Editing a minibinder against a SUI1 domain-containing protein

The target is a SUI1 domain-containing protein: MGKNKNKKNIVYSTNPDFNYEYDEDEVEETLPPEEQLLYVSIDRKQRGGKTVVLIEGFVGEEDDLKDLGKLLKSKCGVGGSAKNGEITIQGDKRDKVIEILEKEGYQTKRKGG

The starting binder is: SEEERRRRRIKRLRRRVKKAATAPLERRHEEILRRFGFSESTRLDLEFALQDIVDAVFDAIDAIFDILFN

Here is the predicted structure of the unmutated complex.
Amino acid sequence: MGKNKNKKNIVYSTNPDFNYEYDEDEVEETLPPEEQLLYVSIDRKQRGGKTVVLIEGFVGEEDDLKDLGKLLKSKCGVGGSAKNGEITIQGDKRDKVIEILEKEGYQTKRKGG
Amino acid sequence: SEEERRRRRIKRLRRRVKKAATAPLERRHEEILRRFGFSESTRLDLEFALQDIVDAVFDAIDAIFDILFN
Repeated sequence: MGKNKNKKNIVYSTNPDFNYEYDEDEVEETLPPEEQLLYVSIDRKQRGGKTVVLIEGFVGEEDDLKDLGKLLKSKCGVGGSAKNGEITIQGDKRDKVIEILEKEGYQTKRKGG
Repeated sequence: SEEERRRRRIKRLRRRVKKAATAPLERRHEEILRRFGFSESTRLDLEFALQDIVDAVFDAIDAIFDILFN
């Protein structure tokens, strides 16, 4: 990836809405799990040879993202991070992450290879 | 409703407190990574350690807010 930026992360939570009245809180209300589609992928190359699972596409508040991240870290027994709508989980844990997310009610889709 | 408006004000305050408490840590972390040539493996370890700290700070703030506004 020549430009190590996540430029194609498309979030459609605001697609139909042009009604911007004021500078209210920027907080997006967290969608119920069953209304979200989370993309789950494995990255084996760029992080010093360490394998990580990336979870993208979360729509909601930072607190709820961090709660989900903590659940995944705890159930997988590994380190990770949750910020800016993304969760990173250490290890080759893609199948386990998908299982946990689906048990929590999220729809998931494998992304990339 | 008045209860809904109160909840929104408390939620906004909680978010601002969390951001104020952790933004300096995130900023310093980014500066350190920019200045030093850490391996990608080390950068990942440092990011995970930072996020554990941020999570602990968030938890402490949540506990305080639960006491104050519950």

All structures and binding changes here are computed predictions, unconfirmed by measurement.

1. The first edit, S41A, replaces a serine in the binder's second helix that hydrogen-bonds to target K50. The modeled complex suggests that it greatly loosens binding compared with the starting design, which remains the running best. The variant cannot be placed reliably on the target, but losing the hydroxyl that holds K50 is a plausible cause.

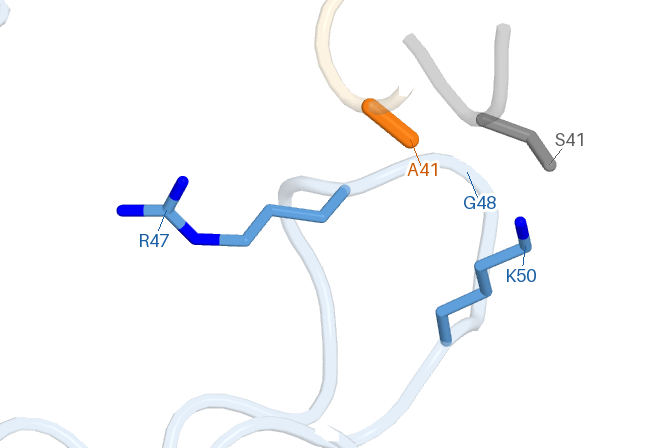
S41A is overlaid on the starting pose near target R47, G48 and K50, with the old side chain gray, the new one orange and target residues blue. The close-ups each come from a single predicted structure, whose polar contacts are dashed; a bond that most other predictions lack is treated as absent in the text.

2. F58Y adds a hydroxyl to a second-helix ring that rests against target K66. Introducing it increases predicted affinity, and the edit is kept. The tyrosine still rests on K66, while binder K19 gains a salt bridge to target E62. That bridge may help, and a more polar side chain may better suit these charged surroundings.

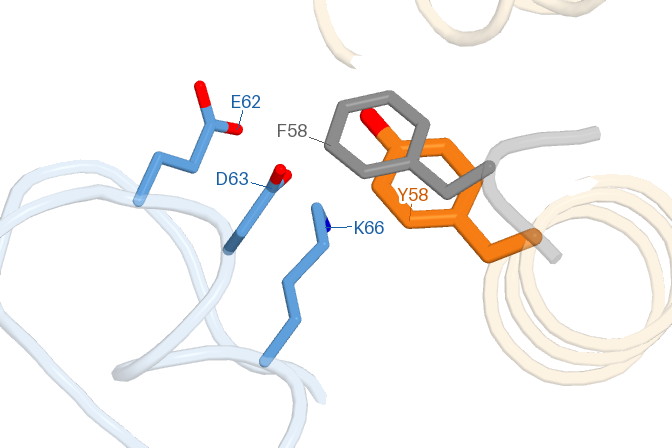
F58Y is shown with target E62, D63 and K66.

3. The binder is altered by E47H, at a second-helix glutamate that forms a salt bridge with target K83. Its predicted grip is thereby loosened, so E47 stays. Histidine touches and hydrogen-bonds to target S81 but gives up the bridge. Binder F48 also loses contact with target G79 and S81, and binder Q51 loses its bond to target K66. The missing charge and the disturbed neighbors may both contribute.

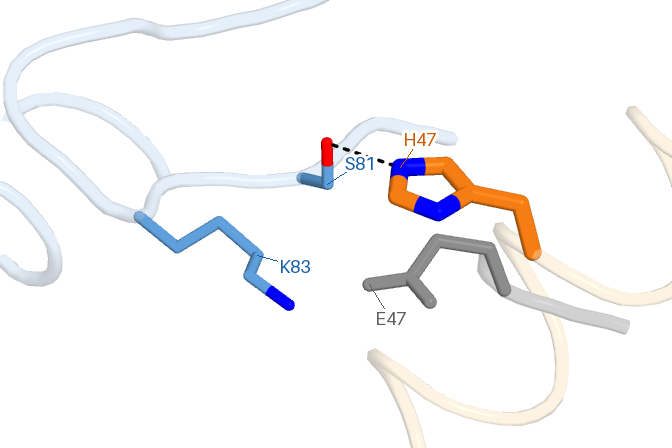
E47H is shown with target S81 and K83.

4. Q51H replaces a second-helix glutamine that hydrogen-bonds to target K66 and lies against target S81. Due to this edit, the modeled interaction is undermined, and Q51 is retained. Histidine contacts target S81 and K83, while binder E47 loses its bridge to K83. The ring seems to cost a hydrogen bond without supplying another.

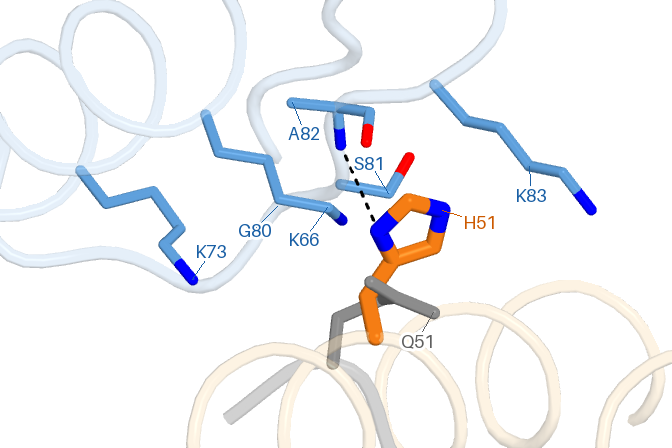
Q51H is shown with target K66, S81 and K83.

5. D55E lengthens a second-helix acid that touches target K70 and pairs with target K73. When placed in the running best, it shifts predicted binding favorably and is carried forward with F58Y. Glutamate makes the same contacts, so these do not explain the gain. Its extra methylene may let the salt bridge form with less strain.

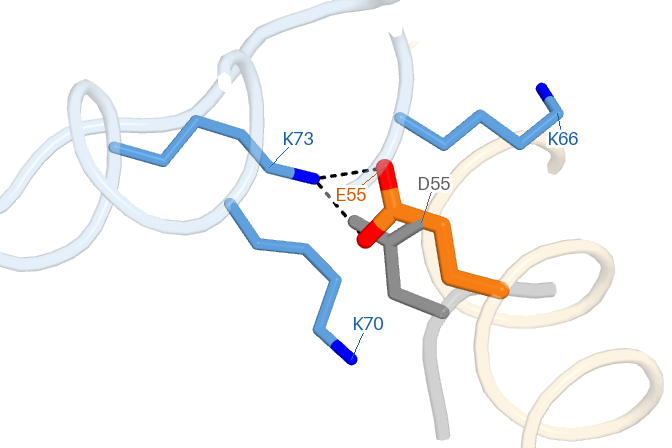
D55E is shown with target K66, K70 and K73.

6. F48L removes a second-helix aromatic ring that lies across target G79, G80, S81, T88 and Q90. The modeled complex suggests much looser binding than in the running best, and the edit is dropped. No dependable bound arrangement emerges. Glycines leave the target backbone exposed, and a branched leucine probably covers such a surface less well than a flat ring.

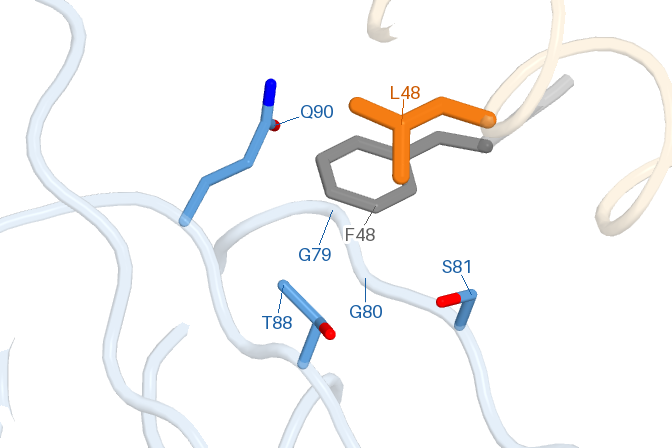
F48L is shown with target G79, G80, S81, T88 and Q90.

7. F48M puts a flexible chain in place of the ring on that same patch. Introducing it sharply decreases predicted affinity, so F48 stays. Methionine reaches target G79, G80 and Q90 but misses S81 and T88, suggesting that hydrophobicity is not enough without the matching shape.

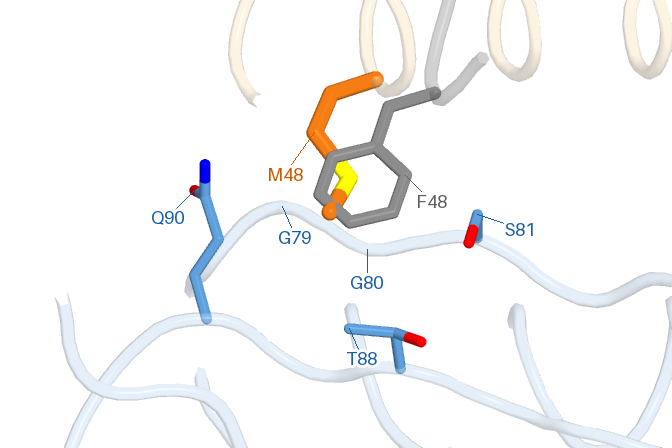
F48M is shown with target G79, G80, S81, T88 and Q90.

8. The binder is altered by F48W, which enlarges the ring over the target's glycines. Its computed grip is loosened, though less than with leucine or methionine, and F48 again stays. Tryptophan contacts target V52, G80, S81 and Q90 and hydrogen-bonds to T88, but leaves G79. The patch appears to prefer an aromatic ring of phenylalanine's size.

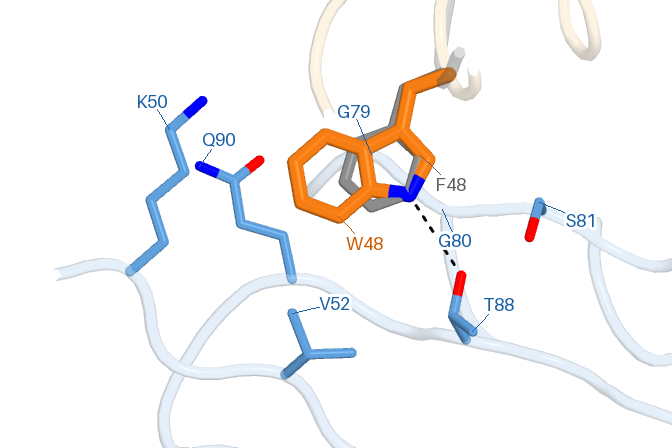
F48W is shown with target V52, G79, G80, S81, T88 and Q90.

9. Y58A cuts the binder tyrosine lying against target K66 down to a methyl group. Due to this edit, the predicted interaction is undermined, and the running best stands. Alanine makes no lasting contact with the target, probably because it is too short to reach the lysine.

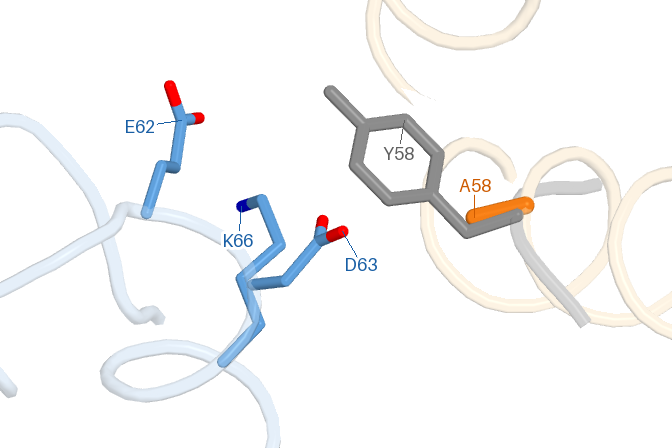
Y58A is shown with target E62, D63 and K66.

10. E47N swaps the binder glutamate paired with target K83 for a shorter, neutral amide. Placed in the running best, it shifts computed binding unfavorably and is set aside. Asparagine finds no stable partner on the target. Together with round 3, this suggests that glutamate's charge and reach are useful here.

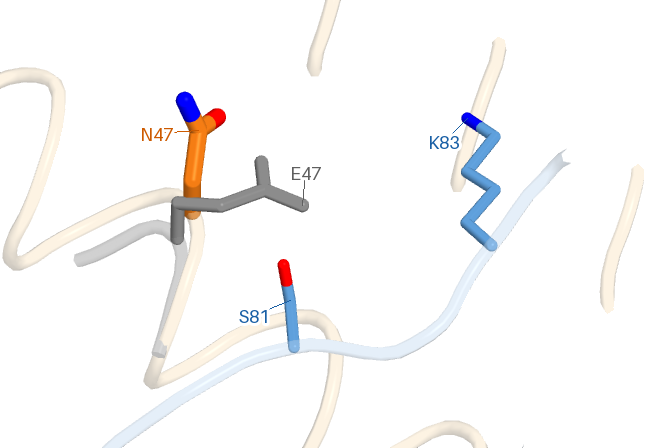
E47N is shown with target S81 and K83.

11. Y58R exchanges the binder ring resting on target K66 for a long, positively charged side chain. The modeled complex suggests that it tightens binding, and it joins D55E in the running best. Arginine keeps the K66 contact, forms salt bridges with target D63 and D67, and hydrogen-bonds to the D63 backbone. Its stem likely does the ring's job while its tip engages the acids. Elsewhere, binder R15 takes over from binder K11 in pairing with target E61 and also touches D63. A like-charge approach between binder D62 and target D63 disappears, although another appears between binder E26 and target E62.

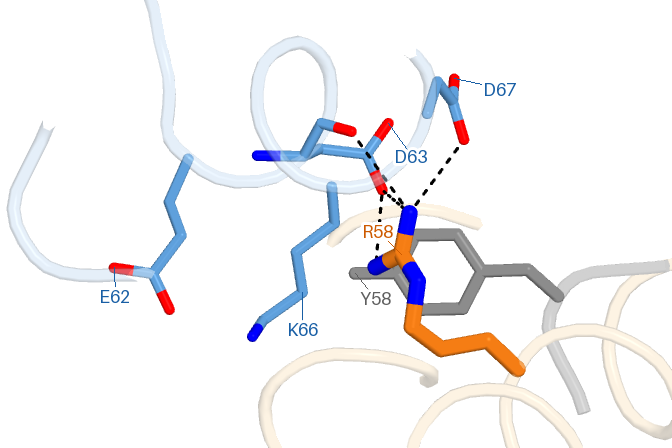
Y58R is shown with target E62, D63, K66 and D67.

12. K19Y replaces a lysine in the binder's first helix that, in the running best, no longer holds a steady contact with the target. Introducing it leaves predicted affinity about the same, and it is not kept. Tyrosine finds no lasting partner either, which likely explains the indifference.

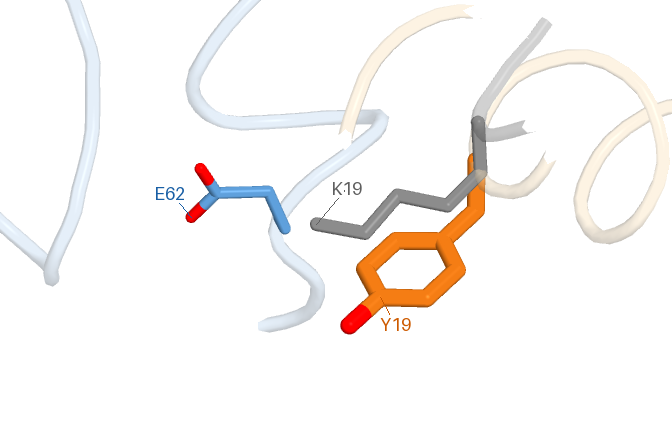
K19Y is shown with target E62.

13. The binder is altered by R8A, at a first-helix arginine with no persistent target contact. Its modeled grip is kept roughly as it was, and R8 stays. Alanine is likewise unengaged, so this side chain seems to add little to the interface.

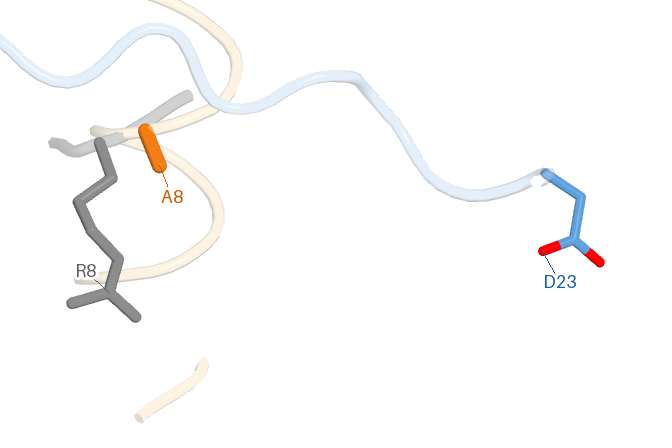
R8A is shown with target D23.

14. R8K replaces the same unengaged arginine while preserving its charge. With this edit, the predicted interaction is essentially undisturbed, and the running best is unchanged. Lysine does not settle against the target. Binder E47 loses its close packing against target K83, apparently at little cost.

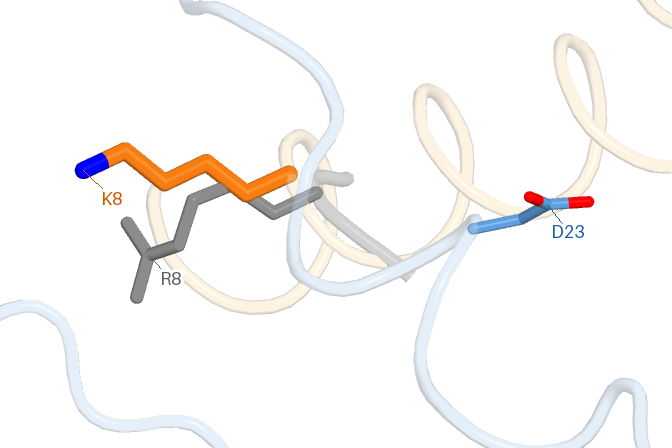
R8K is shown with target D23.

15. Q51S shortens the binder residue that bonds to target K66 and touches target S81. Placed in the running best, it leaves predicted binding about where it was and is not adopted. Serine still touches S81 and now hydrogen-bonds to target K73 and the G80 backbone. Binder E40 gains contact with target R47, while binder E47 loses both its packing and its salt bridge with target K83. The new interactions may offset the lost ones.

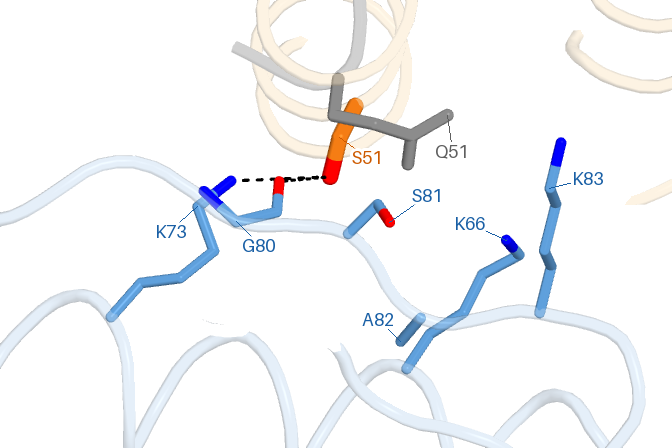
Q51S is shown with target K66, K73, G80, S81 and K83.

16. R12A trims a first-helix arginine that only grazes target E26. The modeled complex suggests no real change in binding, and R12 is retained. Alanine has no regular target contact, and the original one was probably too marginal to matter.

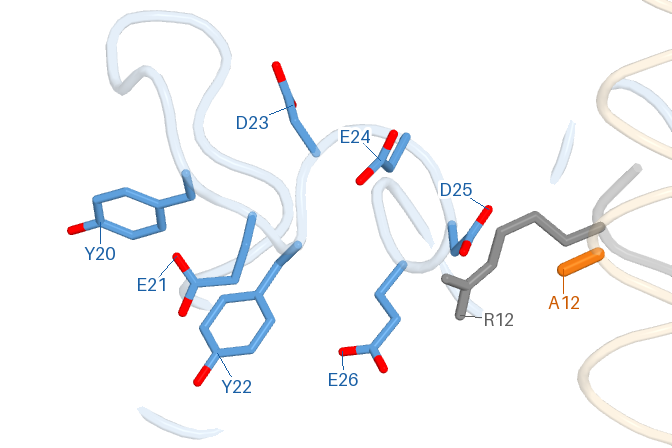
R12A is shown with the target stretch from Y20 to E26.

17. Q51L places a hydrophobic side chain where the binder's glutamine meets target K66 and S81. Introducing it greatly decreases predicted affinity, and it is discarded. Leucine lies against target K73 and S81 without a hydrogen bond, and binder E47 loses its bond to S81 and its packing on target K83. Among the residues tried here, those that hydrogen-bond to a target lysine fare best, so leucine may leave a charged group poorly satisfied.

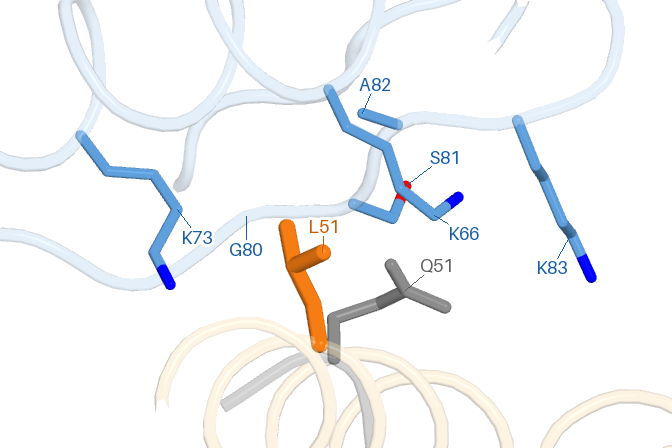
Q51L is shown with target K66, K73, S81 and K83.

The best design overall comes from round 11, carries D55E and F58R (by way of tyrosine), and is predicted to bind far better than the start: SEEERRRRRIKRLRRRVKKAATAPLERRHEEILRRFGFSESTRLDLEFALQDIVEAVRDAIDAIFDILFN

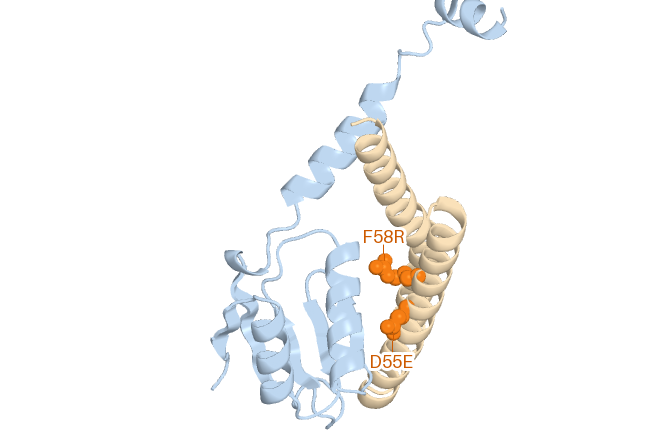
The final complex is shown with the target pale blue, the binder pale orange and the side chains that differ from the start as orange spheres.

The predictions favor a binder whose second helix combines a fitted aromatic ring with complementary charges. Position 48 does best as phenylalanine, lying over target G79, G80, S81, T88 and Q90. Binder acids meet the target's lysines: D45 with K50, E47 with K83, D52 and E55 with K73, and D59 with K70. Only positions 47 and 55 among these are tested, and both favor glutamate. Position 58 favors arginine, which can lie along target K66 and reach D63 and D67. Hydrogen-bonding side chains are preferred at 41 (serine) and 51 (glutamine or serine).

On the binder's first helix, R15 and K18 pair with the acidic patch around target D63, while the edits at 8, 12 and 19 make little predicted difference. The predictions argue against removing the hydroxyl at 41, neutralizing 47, replacing or enlarging the ring at 48, putting histidine or especially leucine at 51, and cutting 58 back to alanine.